Mutations in a minibinder directed at a DUF2459 domain-containing protein

The target was a DUF2459 domain-containing protein from Gammaproteobacteria, possibly a single domain of it.

Target sequence: MEAVYLLKYSTWGHHSLAFYHNQMLTEYTYGDWELFALNRRDAWTAWKNMTFLTQGALGRKSIFLKSGDSICERFIGCESVAQFLAPAEKVRLLEQKLQKDYLLNIETEVFNSKEGVFFVKHEVPYWGFHNCNHQLVEWLEFLGAKVSGRVLYDPRLIEGMVPKQKSITVLP

Starting minibinder sequence: HLSPTERLHRRAAKRFDELLKATKGMSDEEKIKRFKEFKESIKKLFEANGALYDDDFDARLDGLLIWVFEQ

This is the structural model for those sequences.
Amino acid sequence: MEAVYLLKYSTWGHHSLAFYHNQMLTEYTYGDWELFALNRRDAWTAWKNMTFLTQGALGRKSIFLKSGDSICERFIGCESVAQFLAPAEKVRLLEQKLQKDYLLNIETEVFNSKEGVFFVKHEVPYWGFHNCNHQLVEWLEFLGAKVSGRVLYDPRLIEGMVPKQKSITVLP
Amino acid sequence: HLSPTERLHRRAAKRFDELLKATKGMSDEEKIKRFKEFKESIKKLFEANGALYDDDFDARLDGLLIWVFEQ
Repeated sequence: MEAVYLLKYSTWGHHSLAFYHNQMLTEYTYGDWELFALNRRDAWTAWKNMTFLTQGALGRKSIFLKSGDSICERFIGCESVAQFLAPAEKVRLLEQKLQKDYLLNIETEVFNSKEGVFFVKHEVPYWGFHNCNHQLVEWLEFLGAKVSGRVLYDPRLIEGMVPKQKSITVLP
Repeated sequence: HLSPTERLHRRAAKRFDELLKATKGMSDEEKIKRFKEFKESIKKLFEANGALYDDDFDARLDGLLIWVFEQ
């Protein structure tokens, strides 16, 4: 079994998934390219990413994090972090896939200074039935988490689908 | 030069922008009420222009509700 971290953000009902190895925490996030990578927050961008297939984005952020450090303080807009355990082999496989997917389009990498996260174009298209929370649920289910609350279009209800842990410490 | 479909969607997105502005600071219940009225407005717009507005499209539009709540 290995620890996995679920970060909850204050905006968009957004969540991301993070892994901790060798004092490095690596966060992955998924979203629409224009909204997440380019910070286009207008109504046309919102309309497009709900109604059309749009360019997906995969975000990555790696930070050095010592035992006892606060995870949430290192991520802009983070409200809480939940820890859960998953089979080590599944964690390894998912991390390998995410790293492969990130590197596939590394030439597209941009930095989102408002979020402090690097993004690349992602092969999985973004749309209203495959948004950031749908992608997160797929990652959690691959890791063996049981996710409840299948109202995928109301982000406030999606928050009840994640494991709840209120205090997280980096494991030694 | 925009296609007729793209022009229709841009008109719909403009109505969404108007909804975001009009609902700023409203309660969640009032925001939901206004959002349902907005979807009905979009349905009428699409039907008047010969465009399909089916149950799948209606469900996709529910994803816009998060933007209304973030106002």

All structures and outcomes below were computed, and none rests on a binding measurement.

Round 1. A12N, in the binder's first helix, ranked far lower than the starting design, which remained the running best. Like the alanine, the asparagine lay against target W47, but binder H9 lost its packing with target W44 and W47, and binder F16 left target A43. The larger, polar amide probably disturbed the helix's close fit against the tryptophans.

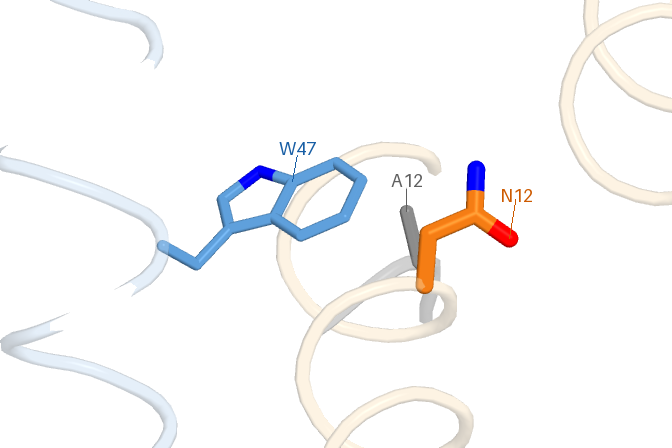
A12N beside target W47, with the old side chain in gray, the new one in orange and the target's residues in blue. Each close-up shows one of several predicted models, with close polar atoms joined by dashes; the text goes by what most predictions agree on, which may be fewer bonds.

Round 2. R60M, in the third helix, was predicted to stabilize the complex and became the running best. The arginine had touched target W127 and F129. Methionine kept both and added target M50, T51 and G128, although binder A59 lost contact with F129. A flexible, uncharged side chain plausibly suited this largely nonpolar patch, where burying a charge would be costly.

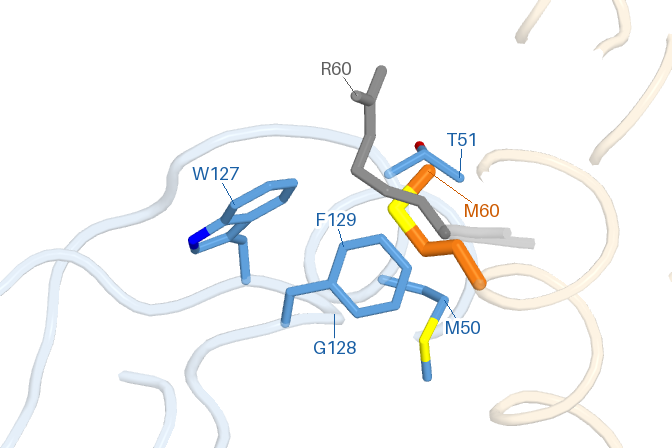
R60M among target M50, T51, W127, G128 and F129.

Round 3. Together, I32M, M60I, L61Y and F69M ranked far below the running best. The shorter, branched I60 no longer reached target W127 or G128, and Y61 gave up the leucine's contact with target W47. Binder positions 32 and 69, which had grazed target M161 and touched P163 respectively, made no lasting contact as methionines. The thinner hydrophobic packing may explain the drop, but no single mutation could be blamed.

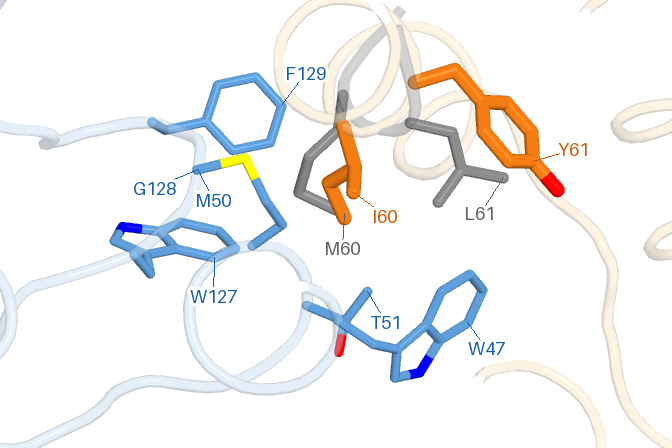
M60I and L61Y with target W47, M50, T51, W127, G128 and F129.

Round 4. A13S was predicted to destabilize the complex greatly. In the first helix, the alanine had nestled against target W44 and W47. Serine still touched W44 but met W47 through a hydrogen bond, and the binder shifted. Binder H9 lost its own hydrogen bond and packing with W47, while binder F16 and F38 moved against that residue. The added hydroxyl apparently displaced a more favorable arrangement.

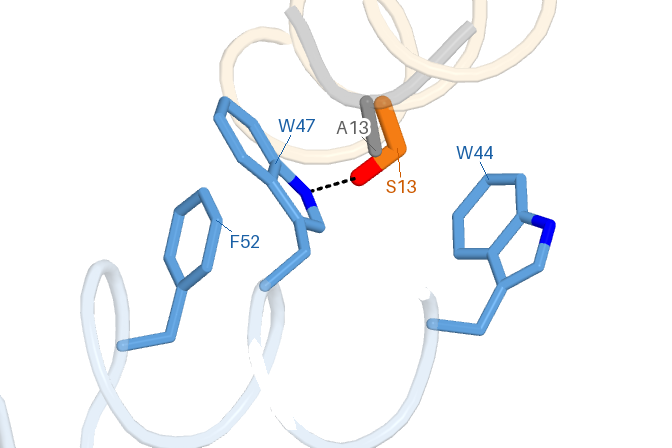
A13S near target W44, W47 and F52, with the old binder superimposed on the new pose.

Round 5. The pair M60S and F69W ranked lower than the running best. Of the patch that methionine had covered, serine reached only target F129. Near the end of the third helix, W69 touched target Y153 where the phenylalanine had touched P163. Poorer filling of the patch was a likely cause, although the two mutations were not separated.

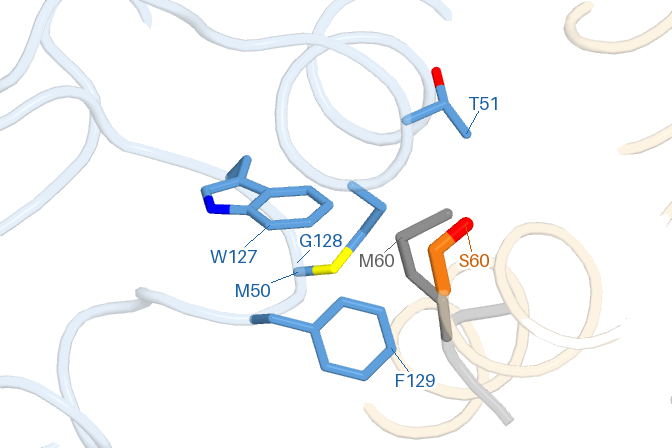
M60S with target M50, T51, W127, G128 and F129.

Round 6. A variant carrying A13M, M60S, L61V and I66Q ranked far lower. The binder adopted a different pose, in which S60 left the methionine's patch and hydrogen-bonded to the backbone of target Y153. M13 kept target W44 and W47 and added K48, and V61 retained W47. Q66, in the third helix, lost the isoleucine's contacts with target W12 and Y153. Crowding at position 13 or reduced nonpolar packing elsewhere could have driven the move.

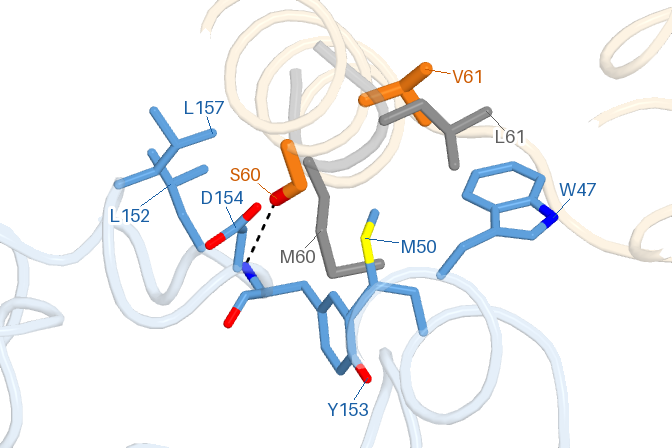
M60S and L61V with target W47, M50, L152, Y153, D154 and L157, the old binder overlaid on the new pose.

Round 7. H9Q, R10L, M60I and E70N were jointly predicted to destabilize the complex. Q9 preserved the histidine's hydrogen bond to target W47 but not its packing there. N70, in the binder's tail, lost the glutamate's contact with target T11 and its hydrogen bond to the backbone of target W12. L10 still touched target W44, and I60 this time covered the methionine's whole patch, so the contacts pointed tentatively to positions 9 and 70.

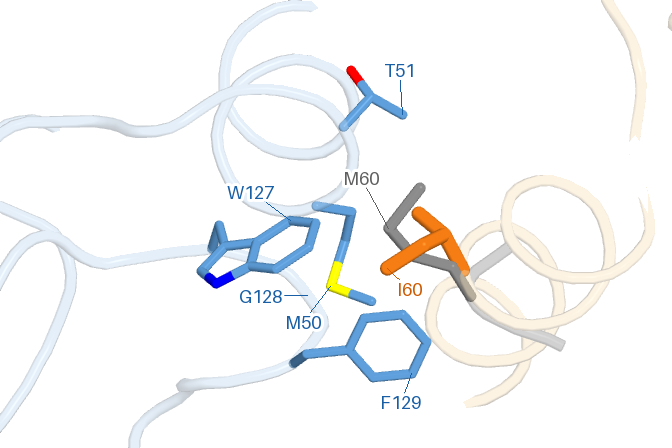
M60I alongside target M50, T51, W127, G128 and F129.

Round 8. G63F, in the third helix, left the ranking essentially unchanged and was not kept. Glycine had only brushed target M50, whereas phenylalanine reached M50, G128, F129, H134, L152 and Y153. Binder L64 meanwhile lost target A46. There was evidently room for a ring, but the wider contact brought no predicted advantage.

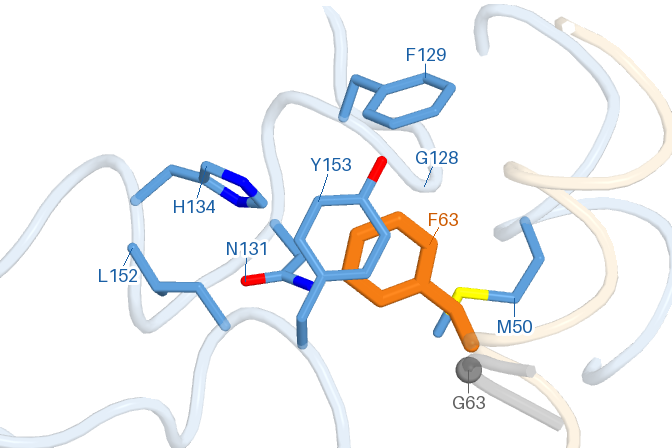
G63F amid target M50, G128, F129, N131, H134, L152 and Y153.

Round 9. The combination of W67Y and E70D ranked higher and became the running best. Tyrosine, in the third helix, kept the tryptophan's contacts with target L35 and A46, exchanged R41 for M50 and formed a hydrogen bond to N49. The shorter D70 retained target T11 but lost W12, while binder F38, A59 and F69 gained contacts with target W47, F129 and Y153, respectively. A ring offering both packing and a hydroxyl may have suited this partly polar site, though neither mutation was tried alone.

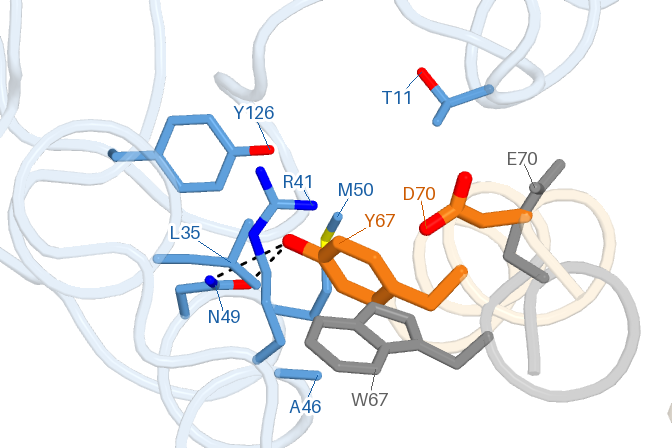
W67Y and E70D with target T11, L35, R41, A46, N49, M50 and Y126.

Round 10. G63A ranked lower than the running best. Glycine had skimmed target M50 and N131, and the new methyl group settled against M50. Binder F16 gained target W47, but binder I66 and F69 both lost target Y153. Those losses may have mattered, whereas simple crowding was unlikely, since phenylalanine had been tolerated here.

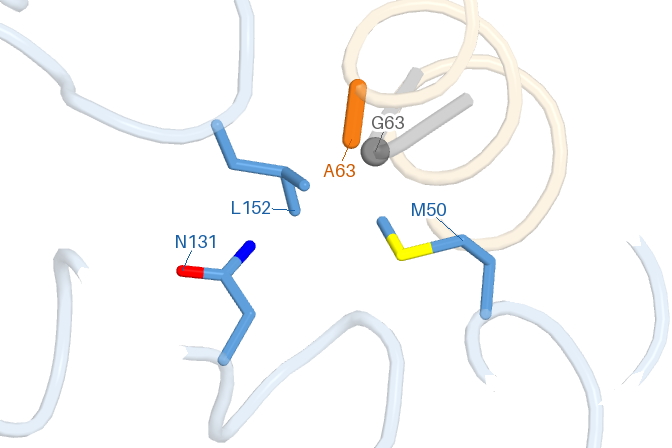
G63A near target M50, N131 and L152.

Round 11. R10W, M60Y, I66K and Y67K together ranked far lower. The variant could not be placed reliably on the target, so its contacts were unknown. Previously, R10 had touched target W44, M60 had filled the patch around W127, I66 had met N131, N133 and Y153, and Y67 had bonded to N49. Putting adjacent lysines in place of well-packed side chains may have been costly, as may the bulkier rings.

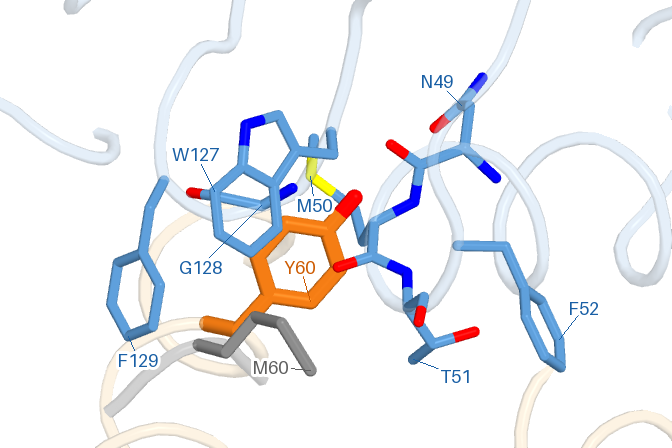
M60Y with target N49, M50, T51, F52, W127, G128 and F129, the variant superimposed on the earlier design's pose.

Round 12. Strong destabilization of the complex was predicted for F57Q with L64I, both in the third helix. Phenylalanine had rested against target W47 and T51, but glutamine found no stable partner. I64 kept the leucine's contacts with target W47 and M50, while binder H9, M60 and F69 each lost some packing. Removal of the aromatic ring was the more visible explanation, although branching at position 64 might have contributed.

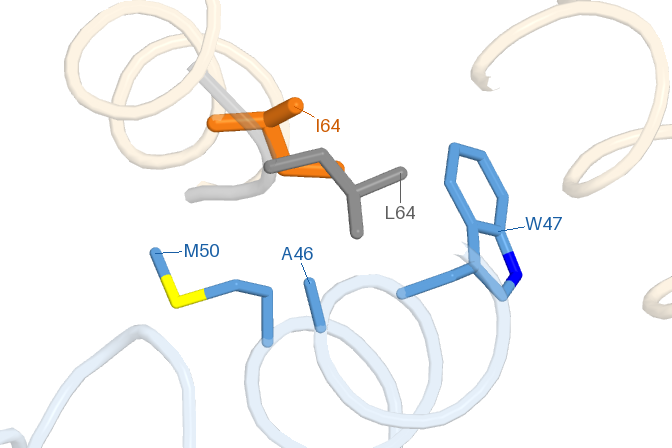
L64I beside target A46, W47 and M50.

Round 13. L61F was predicted to destabilize the complex. The phenylalanine kept the leucine's contact with target W47 and added T51, but binder F57, a helical turn away, lost both of those residues. Binder H9 also lost its packing with W47. The larger ring seemed to gain its place by displacing its neighbors.

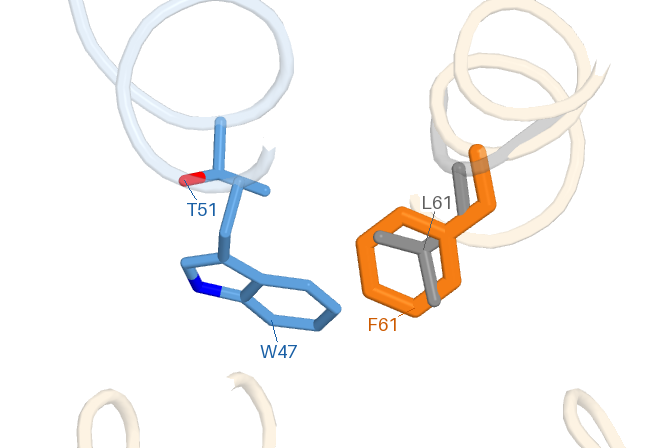
L61F next to target W47 and T51.

Round 14. With A13K and I66N, the design ranked far lower. No dependable pose emerged. A13 had fitted against target W44 and W47, and I66 against N131, N133 and Y153. A long, charged side chain in the alanine's space and a polar replacement for the isoleucine were both plausible causes.

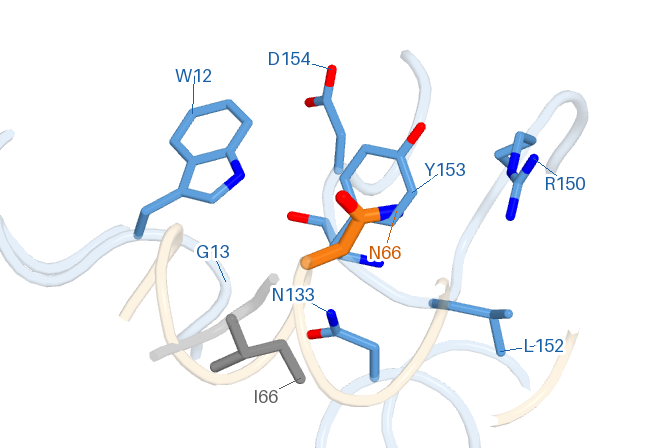
I66N with target W12, G13, N133, R150, L152, Y153 and D154, the variant overlaid on the earlier design's pose.

Round 15. L19F, in the first helix, ranked about level with the running best and was not retained. Neither side chain made persistent contact with the target, which was consistent with the neutral outcome. Elsewhere, binder F69 lost target Y153 without evident cost.

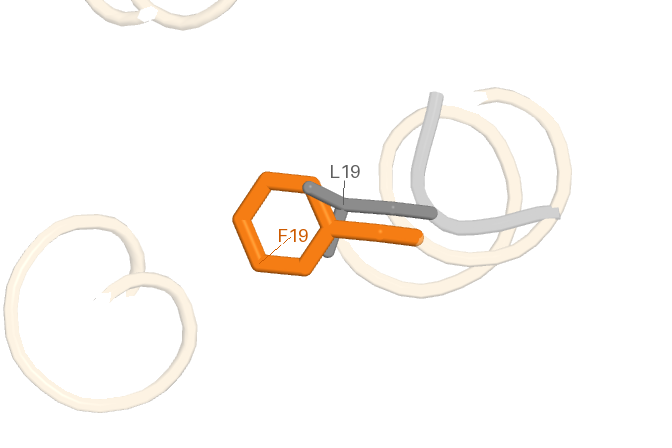
L19F, with no target residue near enough to be drawn.

Round 16. T5R, A12S, G63A and F69L were together predicted to stabilize the complex and were carried forward. Position 5 stayed clear of the target, S12 kept the alanine's contact with target W47, and A63 met target M50 and G128. L69 touched target D154 where the phenylalanine had touched Y153. Binder I66 gained target P155, and binder D70 traded target T11 for a salt bridge with K8 and a backbone-to-backbone hydrogen bond with W12. This reseating of the tail may have supplied the gain, but no mutation could be credited individually. G63A had ranked lower alone, so its effect was either outweighed or altered by the others.

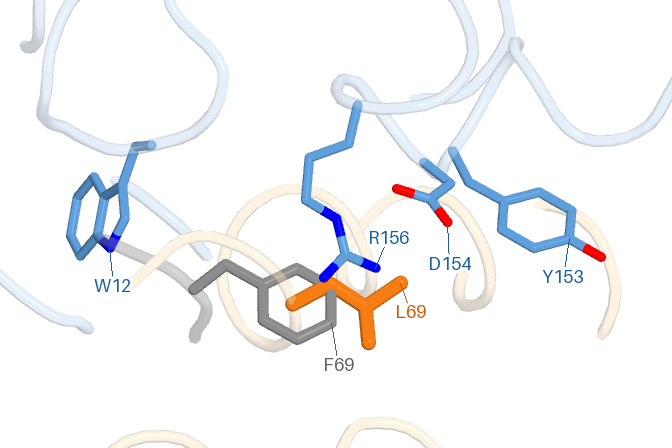
F69L with target W12, Y153, D154 and R156.

The design from round 16 was the best overall. It carried T5R, A12S, R60M, G63A, W67Y, F69L and E70D, ranked far higher than the start and had a confidently predicted interface.

Final minibinder sequence: HLSPRERLHRRSAKRFDELLKATKGMSDEEKIKRFKEFKESIKKLFEANGALYDDDFDAMLDALLIYVLDQ

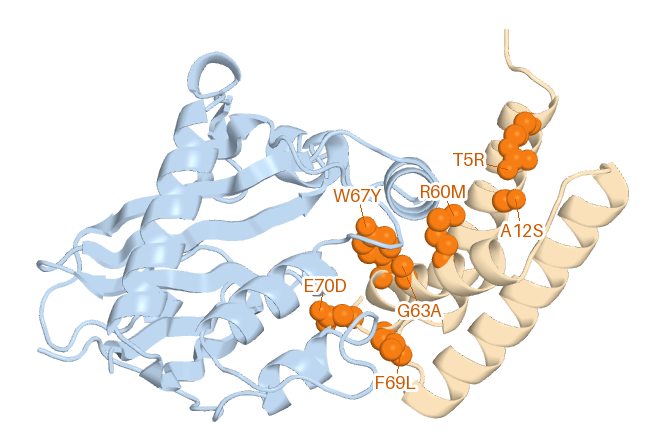
The whole final complex, with the target in pale blue, the binder in pale orange and side chains that differ from the start as orange spheres.

The predictions favored a close, mostly nonpolar fit around target W44 and W47, supplied by binder H9, A13, F57, L61 and L64, with H9 also forming a hydrogen bond. Alanine was preferred at binder position 13, where even serine was heavily penalized. Position 12 appeared to need a small residue, accepting serine in combination but not asparagine alone. At position 61, leucine was favored over an aromatic ring.

Along the rest of the third helix, the predictions favored methionine at binder position 60 for target M50, T51, W127, G128 and F129, the only gain isolated by a single mutation. Evidence from combined mutations supported isoleucine at position 66 near target Y153, tyrosine at 67 to bond with target N49, and aspartate at 70 to pair with target K8. The changes to avoid, on these predictions, were polar or charged replacements at binder positions 13, 57, 60 and 66, and added bulk that displaced existing contacts with target W47.